# Designing an antibody Fv against a PCRF domain-containing protein

The target is a PCRF domain-containing protein from Chloroflexota, possibly a single domain of it.

Target sequence: MDALKQEVRQAWEERVIEAQTKIWETIEPELARWQYEQMNAQRLLSKAQDQAGRETWQTQVDVYQMLVIEAENDLEKEQEELALCEAMIAEIDADLAASD

Starting Fv, numbered sequentially along each chain: VH: EVQLEESGPELVKPGASVKISCKASGYSIRTYWMNWLRQKPGQGLEWIGWVLRGFTVYNEKFKDKATLTADTSSSIVYMHLSSLTSDDNAVYFCTRQDSREPFDYWGEGTLLTVSS VL: DILMTQTPLSLPVSLGDQASISCRSSQSLVLLDDIIKLEWYLQKPGQSPTLLIYKASERASGVPDRFSGSGSGTDFTLKISRVEAEDLGVYYCFQDLATPYTFGAGTKLEVK

Predicted starting complex, target first:
Amino acid sequence: MDALKQEVRQAWEERVIEAQTKIWETIEPELARWQYEQMNAQRLLSKAQDQAGRETWQTQVDVYQMLVIEAENDLEKEQEELALCEAMIAEIDADLAASD
Amino acid sequence: EVQLEESGPELVKPGASVKISCKASGYSIRTYWMNWLRQKPGQGLEWIGWVLRGFTVYNEKFKDKATLTADTSSSIVYMHLSSLTSDDNAVYFCTRQDSREPFDYWGEGTLLTVSS
Amino acid sequence: DILMTQTPLSLPVSLGDQASISCRSSQSLVLLDDIIKLEWYLQKPGQSPTLLIYKASERASGVPDRFSGSGSGTDFTLKISRVEAEDLGVYYCFQDLATPYTFGAGTKLEVK
Repeated sequence: MDALKQEVRQAWEERVIEAQTKIWETIEPELARWQYEQMNAQRLLSKAQDQAGRETWQTQVDVYQMLVIEAENDLEKEQEELALCEAMIAEIDADLAASD
Repeated sequence: EVQLEESGPELVKPGASVKISCKASGYSIRTYWMNWLRQKPGQGLEWIGWVLRGFTVYNEKFKDKATLTADTSSSIVYMHLSSLTSDDNAVYFCTRQDSREPFDYWGEGTLLTVSS
Repeated sequence: DILMTQTPLSLPVSLGDQASISCRSSQSLVLLDDIIKLEWYLQKPGQSPTLLIYKASERASGVPDRFSGSGSGTDFTLKISRVEAEDLGVYYCFQDLATPYTFGAGTKLEVK
């Protein structure tokens, strides 16, 4: 019984590591990259000298804004996963403590 | 190793459509602009557009001809060309774009022949 | 659209010669004073293009130091200090400052 609970606990801990890895190695670097690219596109838009340039960089600003929003949603999704995993681990730990 | 593998040569009839694929390996296409270019026989290079996830930007010349999509889970980008005529005879290249080194890796090219 | 004008369109050389190719853009390619959105590509016969130079002057990985790029604003130059047989092909300048991205017409480097 306690050995099965420890195996289940380990599975939840592996999900914590997976979510943290996604955030650290993918989501946060992508968010920073899209924010940087949006800033550059906004600067080019402000310097555009004709309608073609304004349309070009306005499109890029809009695309990067949508990419920023998507990365923020991905981050929120993984933060919700972490919250779920932490709650399940806490439940298992409470059960293990009660069986003493 | 970064590699871009395009689908093989296409021989099609006028009025048909074709879907050309570019499979990326050695990196994630999630964060790279995947571009398509055209080179007609004996001519220079023309930029068609790029796709990044669900977002696309097209050269206006090609917006009614080409549709770009990406399948991030399979690491494949696609270009759909419609209403083909002999004017579409060309080699089509996929290439990836980084903000620091644009077009650093290229596919081998896909020869499209539209004939009667 | 940004027009990219290359000269010459054909450049016959003897092996070992210096070669110089010019590219002029219809508007400035400078992003943020120090970032230039001008690249050079080489396409050898029957092959895909390969990147030689980016940001007007930076050599791509694996490109020999006999290739050099220079220029700013609207006028750019690619130089090859000693042409070798493997350098023969068509050279393209390219801008990725504004869509549609555009290439020059190409300069064919060939043996005289």

All structures and binding changes described here are computed predictions, not experimental observations.

## Loops facing target Thr56 and Val63

The first design changes VH Trp33 to Phe and wins on predicted affinity against the starting Fv. Trp33 packs on target Trp34 and Tyr64, whereas Phe lies against Val63 and Tyr64, and VH Phe55 also reaches target Thr59. The smaller ring may sit more easily on this hydrophobic patch. This design becomes the parent.

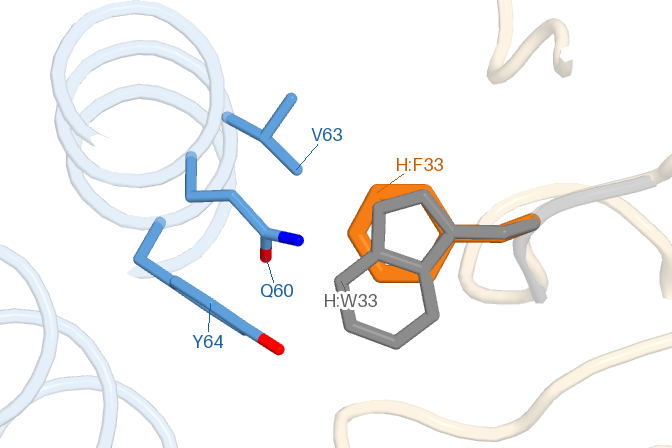
VH Trp33 to Phe beside target Gln60, Val63 and Tyr64, with the old binder laid onto the new pose (old side chain gray, new one orange, target blue). The close-ups each come from a single predicted structure, whose polar contacts are dashed; the text follows the consensus of the predictions, so the two can differ.

The next design combines VH Phe55 to Trp, VL Leu32 to Arg, VL Leu97 to Pro and VL Thr99 to Ile, and its predicted affinity drops sharply. It has no reliable modelled pose. In the parent, VL Leu32 rests on target Arg43, so an Arg there could meet charge repulsion, but no single mutation can be blamed.

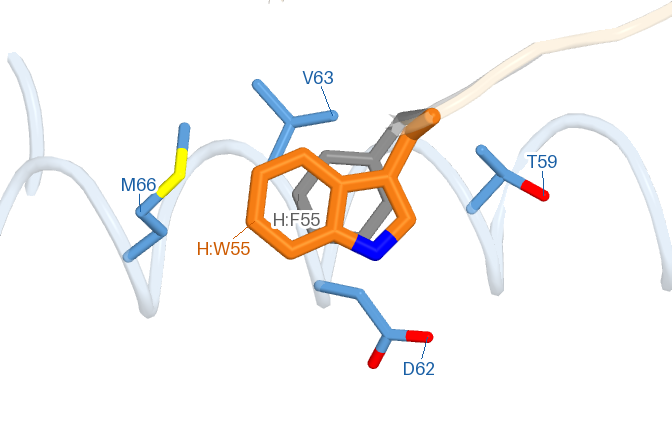
VH Phe55 to Trp, laid onto the parent's pose, with target Thr59, Asp62, Val63 and Met66.

When VL Thr99 to Phe is introduced alone, the modelled complex is weaker. Thr99 packs against target Thr56 and hydrogen-bonds to it. Phe has no hydroxyl and needs more room, but the variant's placement is too uncertain to show whether either matters.

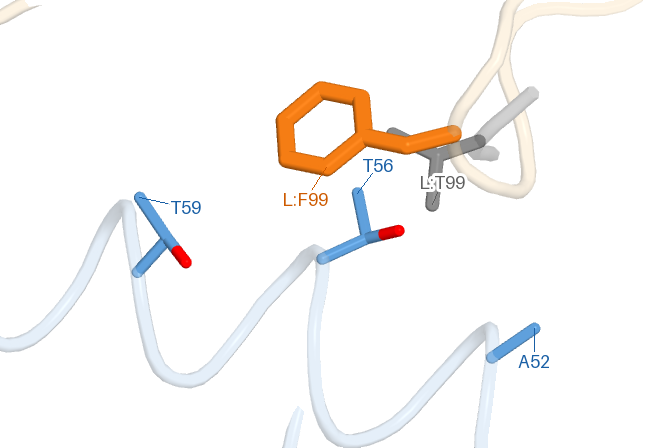
VL Thr99 to Phe near target Ala52, Thr56 and Thr59.

A design with VH Arg30 to Tyr, Phe33 to Ile, Phe55 to Arg and Arg100 to Ile is predicted to bind far worse than the parent. It removes the arginines that pair with target Glu70 and Glu37, along with both rings on target Val63. Any of these losses could contribute, and no dependable pose emerges.

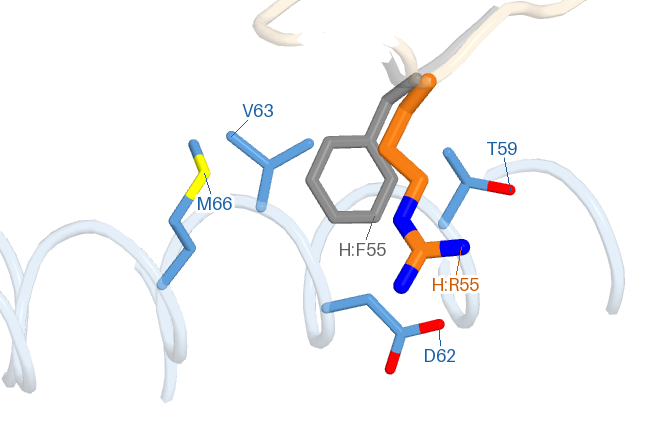
VH Phe55 to Arg, laid onto the parent's pose, with target Thr59, Asp62, Val63 and Met66.

The variant carrying VH Leu52 to Met, VL Leu31 to Met, VL Asp33 to His and VL Thr99 to Leu loses heavily on predicted affinity. In the parent, VH Leu52 and VL Leu31 contact target Val63 and Leu44 respectively, VL Thr99 holds target Thr56, and VL Asp33 only grazes the surface. The new binding mode is unresolved, so the cause stays open.

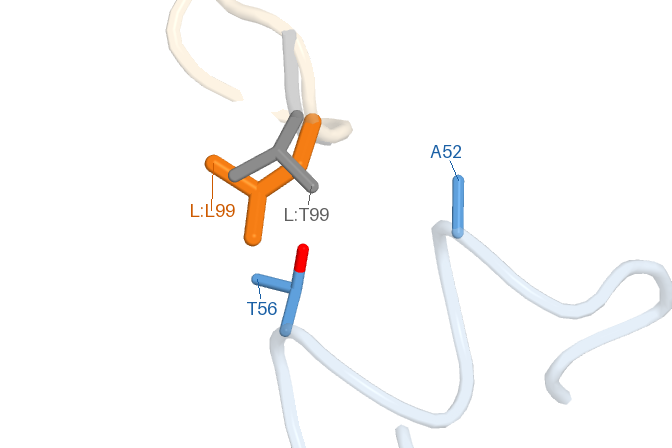
VL Thr99 to Leu, laid onto the parent's pose, with target Ala52 and Thr56.

## VH beside target Trp34 and Leu67

With VH Thr31 to Ile, predicted affinity goes down. Thr31 packs on target Trp34, a plausible partner for Ile too, but the variant cannot be placed with confidence and the contacts offer no explanation.

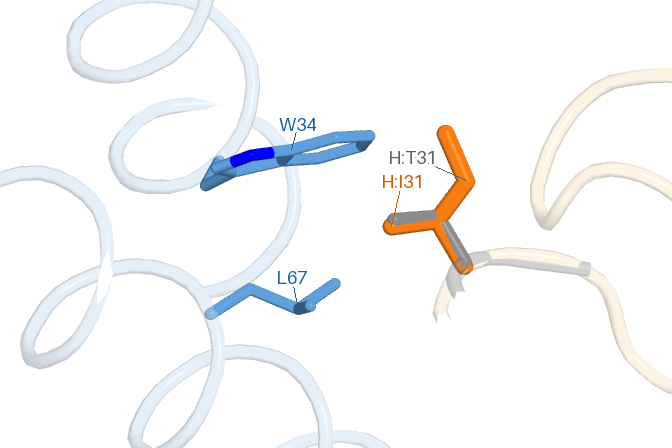
VH Thr31 to Ile, laid onto the parent's pose, with target Trp34 and Leu67.

Changing VH Leu52 to Phe also gives a weaker modelled complex. Leu touches target Val63, and Phe extends to Met66 and Leu67 as well. The wider contact does not account for the loss, though the ring may crowd its neighbours.

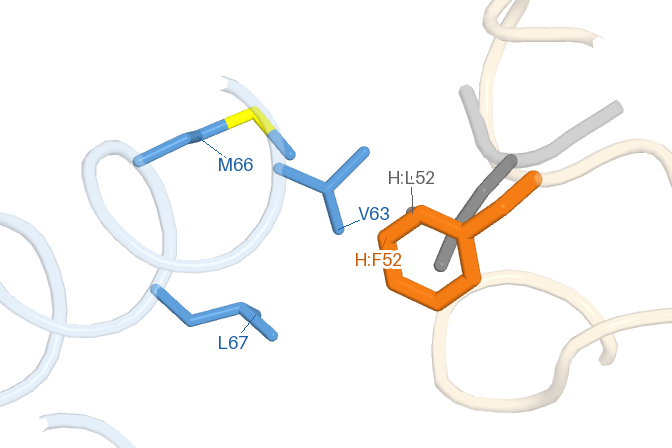
VH Leu52 to Phe against target Val63, Met66 and Leu67.

## Contacts at target Glu30, Lys47 and Thr56

According to the prediction, a design with VH Thr31 to Ile, VH Phe55 to Tyr, VL Leu32 to Asp and VL Thr99 to Phe binds better than the parent. The pose shifts. VH Ile31 keeps target Trp34, adds packing on Glu30 and forms a backbone hydrogen bond to Arg33. VH Tyr55 stays on target Val63 and Met66 but leaves Thr59 and Asp62. VL Asp32 replaces packing on target Arg43 with salt bridges to Arg43 and Lys47, a natural match for that basic patch. VL Phe99 covers target Thr56 and Thr59, with a backbone hydrogen bond to Thr56. VH Arg30 also switches from target Glu70 to Glu30.

The Ile31 and Phe99 mutations each lower predicted affinity alone, so their value may depend on this new pose. No one mutation can take the credit, and all four pass into the new parent.

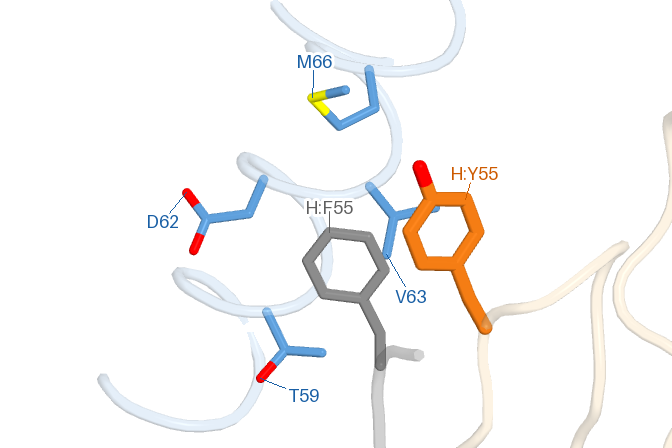
VH Phe55 to Tyr with target Thr59, Asp62, Val63 and Met66.

Against this parent, VH Ile31 to Arg loses by a wide margin on predicted affinity. Arg forms salt bridges with target Glu30, Glu70 and Asp74, but gives up the Trp34 packing and the backbone bond to Arg33. The pose moves, breaking the bridges from VH Arg30 to target Glu30 and from VL Asp32 to target Lys47. The new charge pairs apparently cost more than they supply.

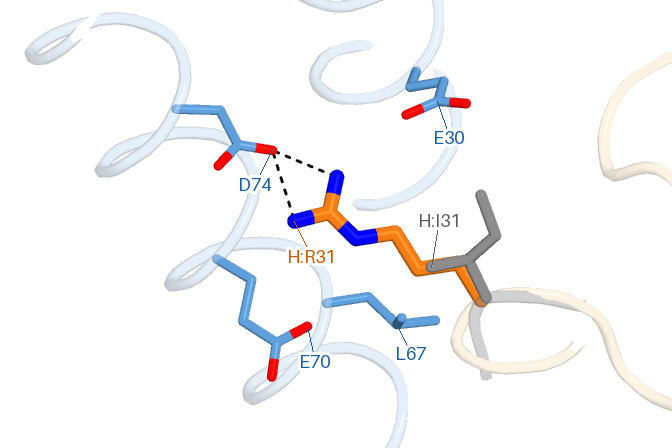
VH Ile31 to Arg, with the old binder laid onto the new pose, among target Glu30, Leu67, Glu70 and Asp74.

For VH Ile31 to Phe, predicted affinity is down. The ring packs on target Glu30, Arg33 and Trp34, but the backbone hydrogen bond to Arg33 disappears. Despite added packing elsewhere, this suggests that the site fits Ile better than a larger side chain in this pose.

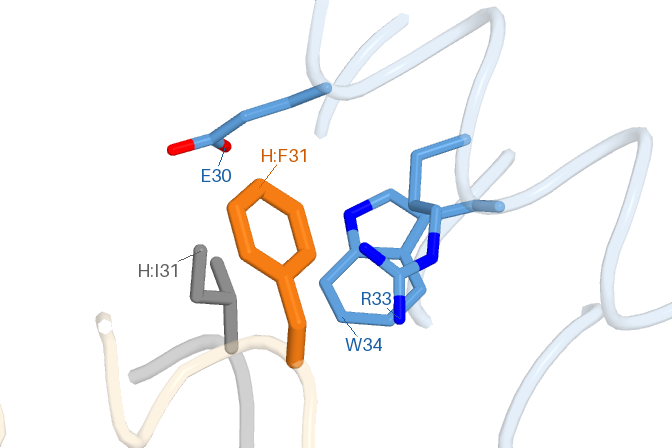
VH Ile31 to Phe beside target Glu30, Arg33 and Trp34.

When VL Phe99 to Gln is introduced, the modelled complex is much weaker. Gln keeps the backbone bond and packing at target Thr56 but loses Thr59. In this pose, a broad nonpolar ring probably covers the two threonines better than a flexible amide.

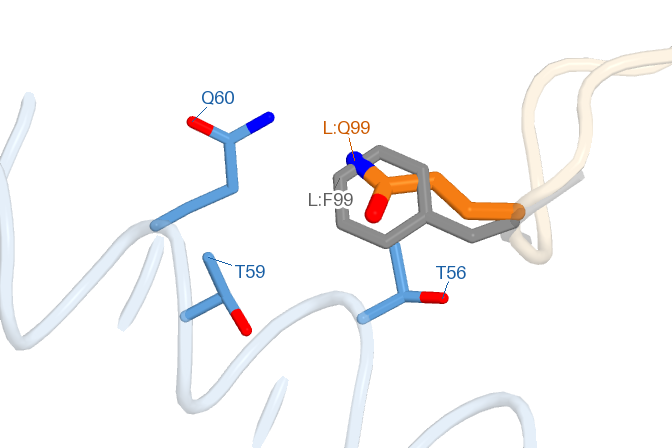
VL Phe99 to Gln near target Thr56, Thr59 and Gln60.

A design with VH Ile31 to Asn, VH Tyr32 to Leu, VH Tyr55 to Phe and VL Ser28 to Ile is predicted to bind far worse. VH Asn31 leaves target Glu30, Arg33 and Trp34 and only brushes Leu67, while VH Phe55 regains target Thr59 and Asp62. VH Leu32 and VL Ile28 make no lasting contact. The VH Arg30 bridge to target Glu30 and the VL Phe99 contact with target Thr59 also vanish. Position 31 is a plausible cause, but its effect is not isolated.

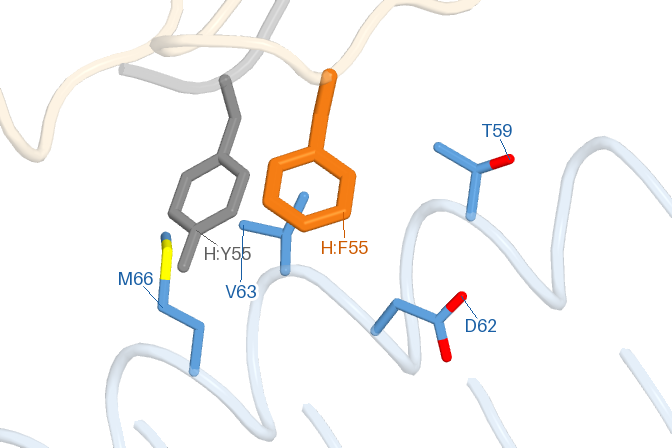
VH Tyr55 to Phe with target Thr59, Asp62, Val63 and Met66.

## The edges of CDR-L3, CDR-H2 and CDR-L1

The VL Ala98 to Val variant beats the parent on predicted affinity. Ala touches target Ala52, Val reaches Gly53 too, and neighbouring VL Phe99 adds packing on target Gln60. These small target residues likely leave room for the extra methyl groups. This design becomes the parent.

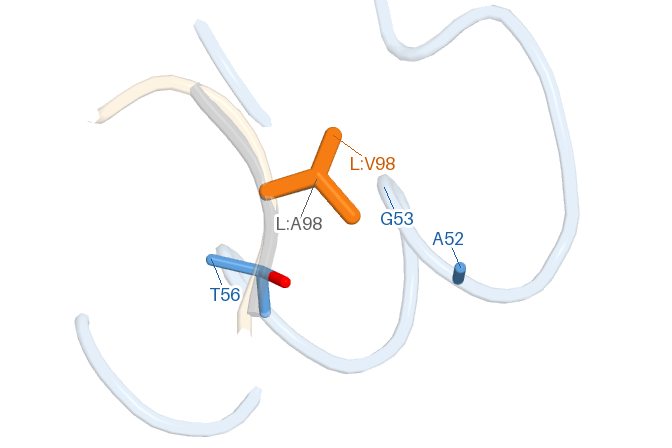
VL Ala98 to Val beside target Ala52, Gly53 and Thr56.

With VH Leu52 to Ile, predicted affinity is about level. Both side chains skim target Trp34 and Leu67, and Ile also grazes Val63. Such light contact probably does little to distinguish the two isomers, and the parent keeps Leu.

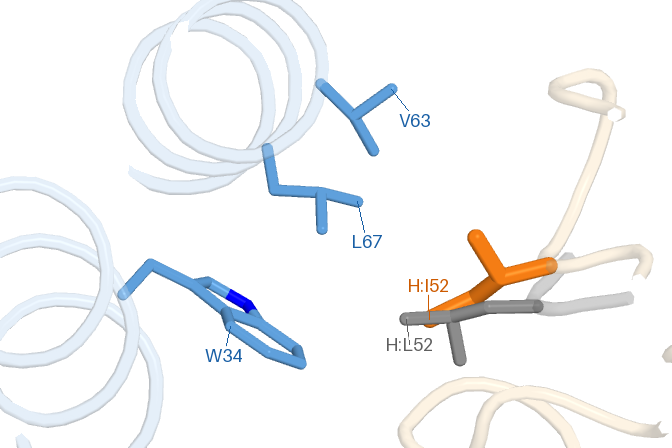
VH Leu52 to Ile near target Trp34, Val63 and Leu67.

When VH Tyr32 to His, VH Tyr55 to Trp, VL Leu31 to Tyr and VL Ile35 to Arg are introduced together, the modelled complex is weaker. The pose shifts. VL Tyr31 moves from target Lys47 and Gln49 to Asn40, Leu44 and Trp57, and hydrogen-bonds to Glu37. VL Arg35 trades packing on target Arg43, Leu44 and Lys47 for a salt bridge with Glu37. VH His32 makes no steady contact, and VH Trp55 lacks the hydrogen bond that Tyr55 makes to target Glu70 in this parent. VH Ile31 loses its hold on target Glu30 and Arg33. The new VL contacts may come at the expense of the VH fit.

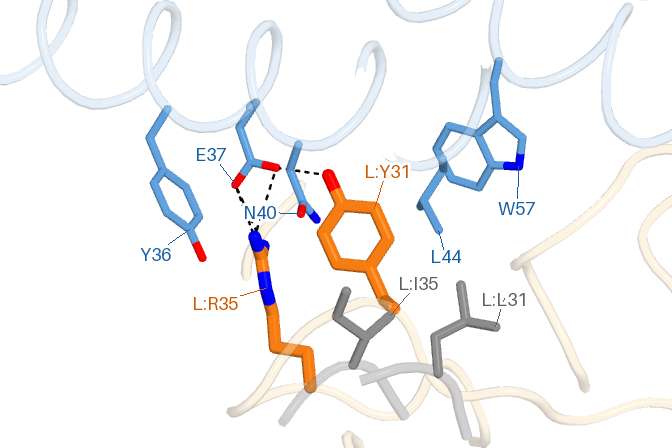
VL Leu31 to Tyr and VL Ile35 to Arg, with the old binder laid onto the new pose, among target Tyr36, Glu37, Asn40, Leu44 and Trp57.

## The whole interface

The best design overall is the VL Ala98 to Val variant, which also carries VH Ile31, Phe33 and Tyr55 and VL Asp32 and Phe99. It is predicted to bind far better than the starting Fv, and its interface is modelled with confidence.

Final sequence: VH: EVQLEESGPELVKPGASVKISCKASGYSIRIYFMNWLRQKPGQGLEWIGWVLRGYTVYNEKFKDKATLTADTSSSIVYMHLSSLTSDDNAVYFCTRQDSREPFDYWGEGTLLTVSS VL: DILMTQTPLSLPVSLGDQASISCRSSQSLVLDDDIIKLEWYLQKPGQSPTLLIYKASERASGVPDRFSGSGSGTDFTLKISRVEAEDLGVYYCFQDLVFPYTFGAGTKLEVK

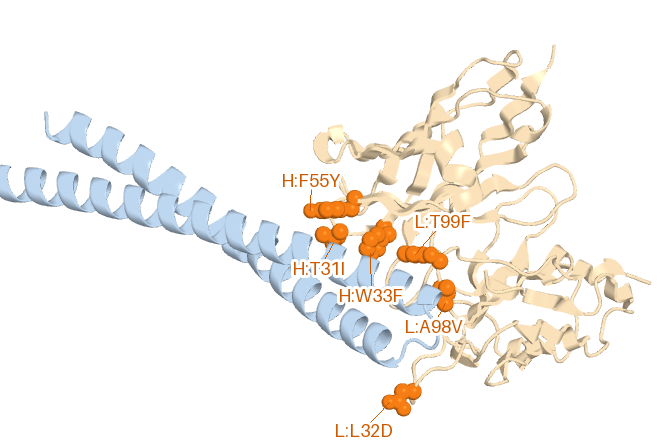
The final complex, with the target pale blue, the binder pale orange and side chains that differ from the start as orange spheres.

The predictions favor aromatic rings on the target's Val63, Tyr64, Met66 and Leu67 patch: Phe at VH 33, Trp at VH 50 and Tyr at VH 55, whose hydroxyl can reach target Glu70. They favor Ile at VH 31 against target Trp34, Val at VL 98 over target Ala52 and Gly53, and Phe at VL 99 across target Thr56, Thr59 and Gln60. Ile31 and Phe99 are supported only alongside the mutations that arrive with them.

Complementary charges surround this packing. VH Arg30 and Arg53 meet the acidic target Glu30 and Glu70, VH Asp98 pairs with target Arg33, and VL Asp32 pairs with target Lys47, where VL Leu31 and Ile35 also pack.

The predictions disfavor Arg or Phe at VH 31, Phe at VH 52 and Gln at VL 99. They also argue against adding salt bridges or bulk where doing so displaces contacts that already fit.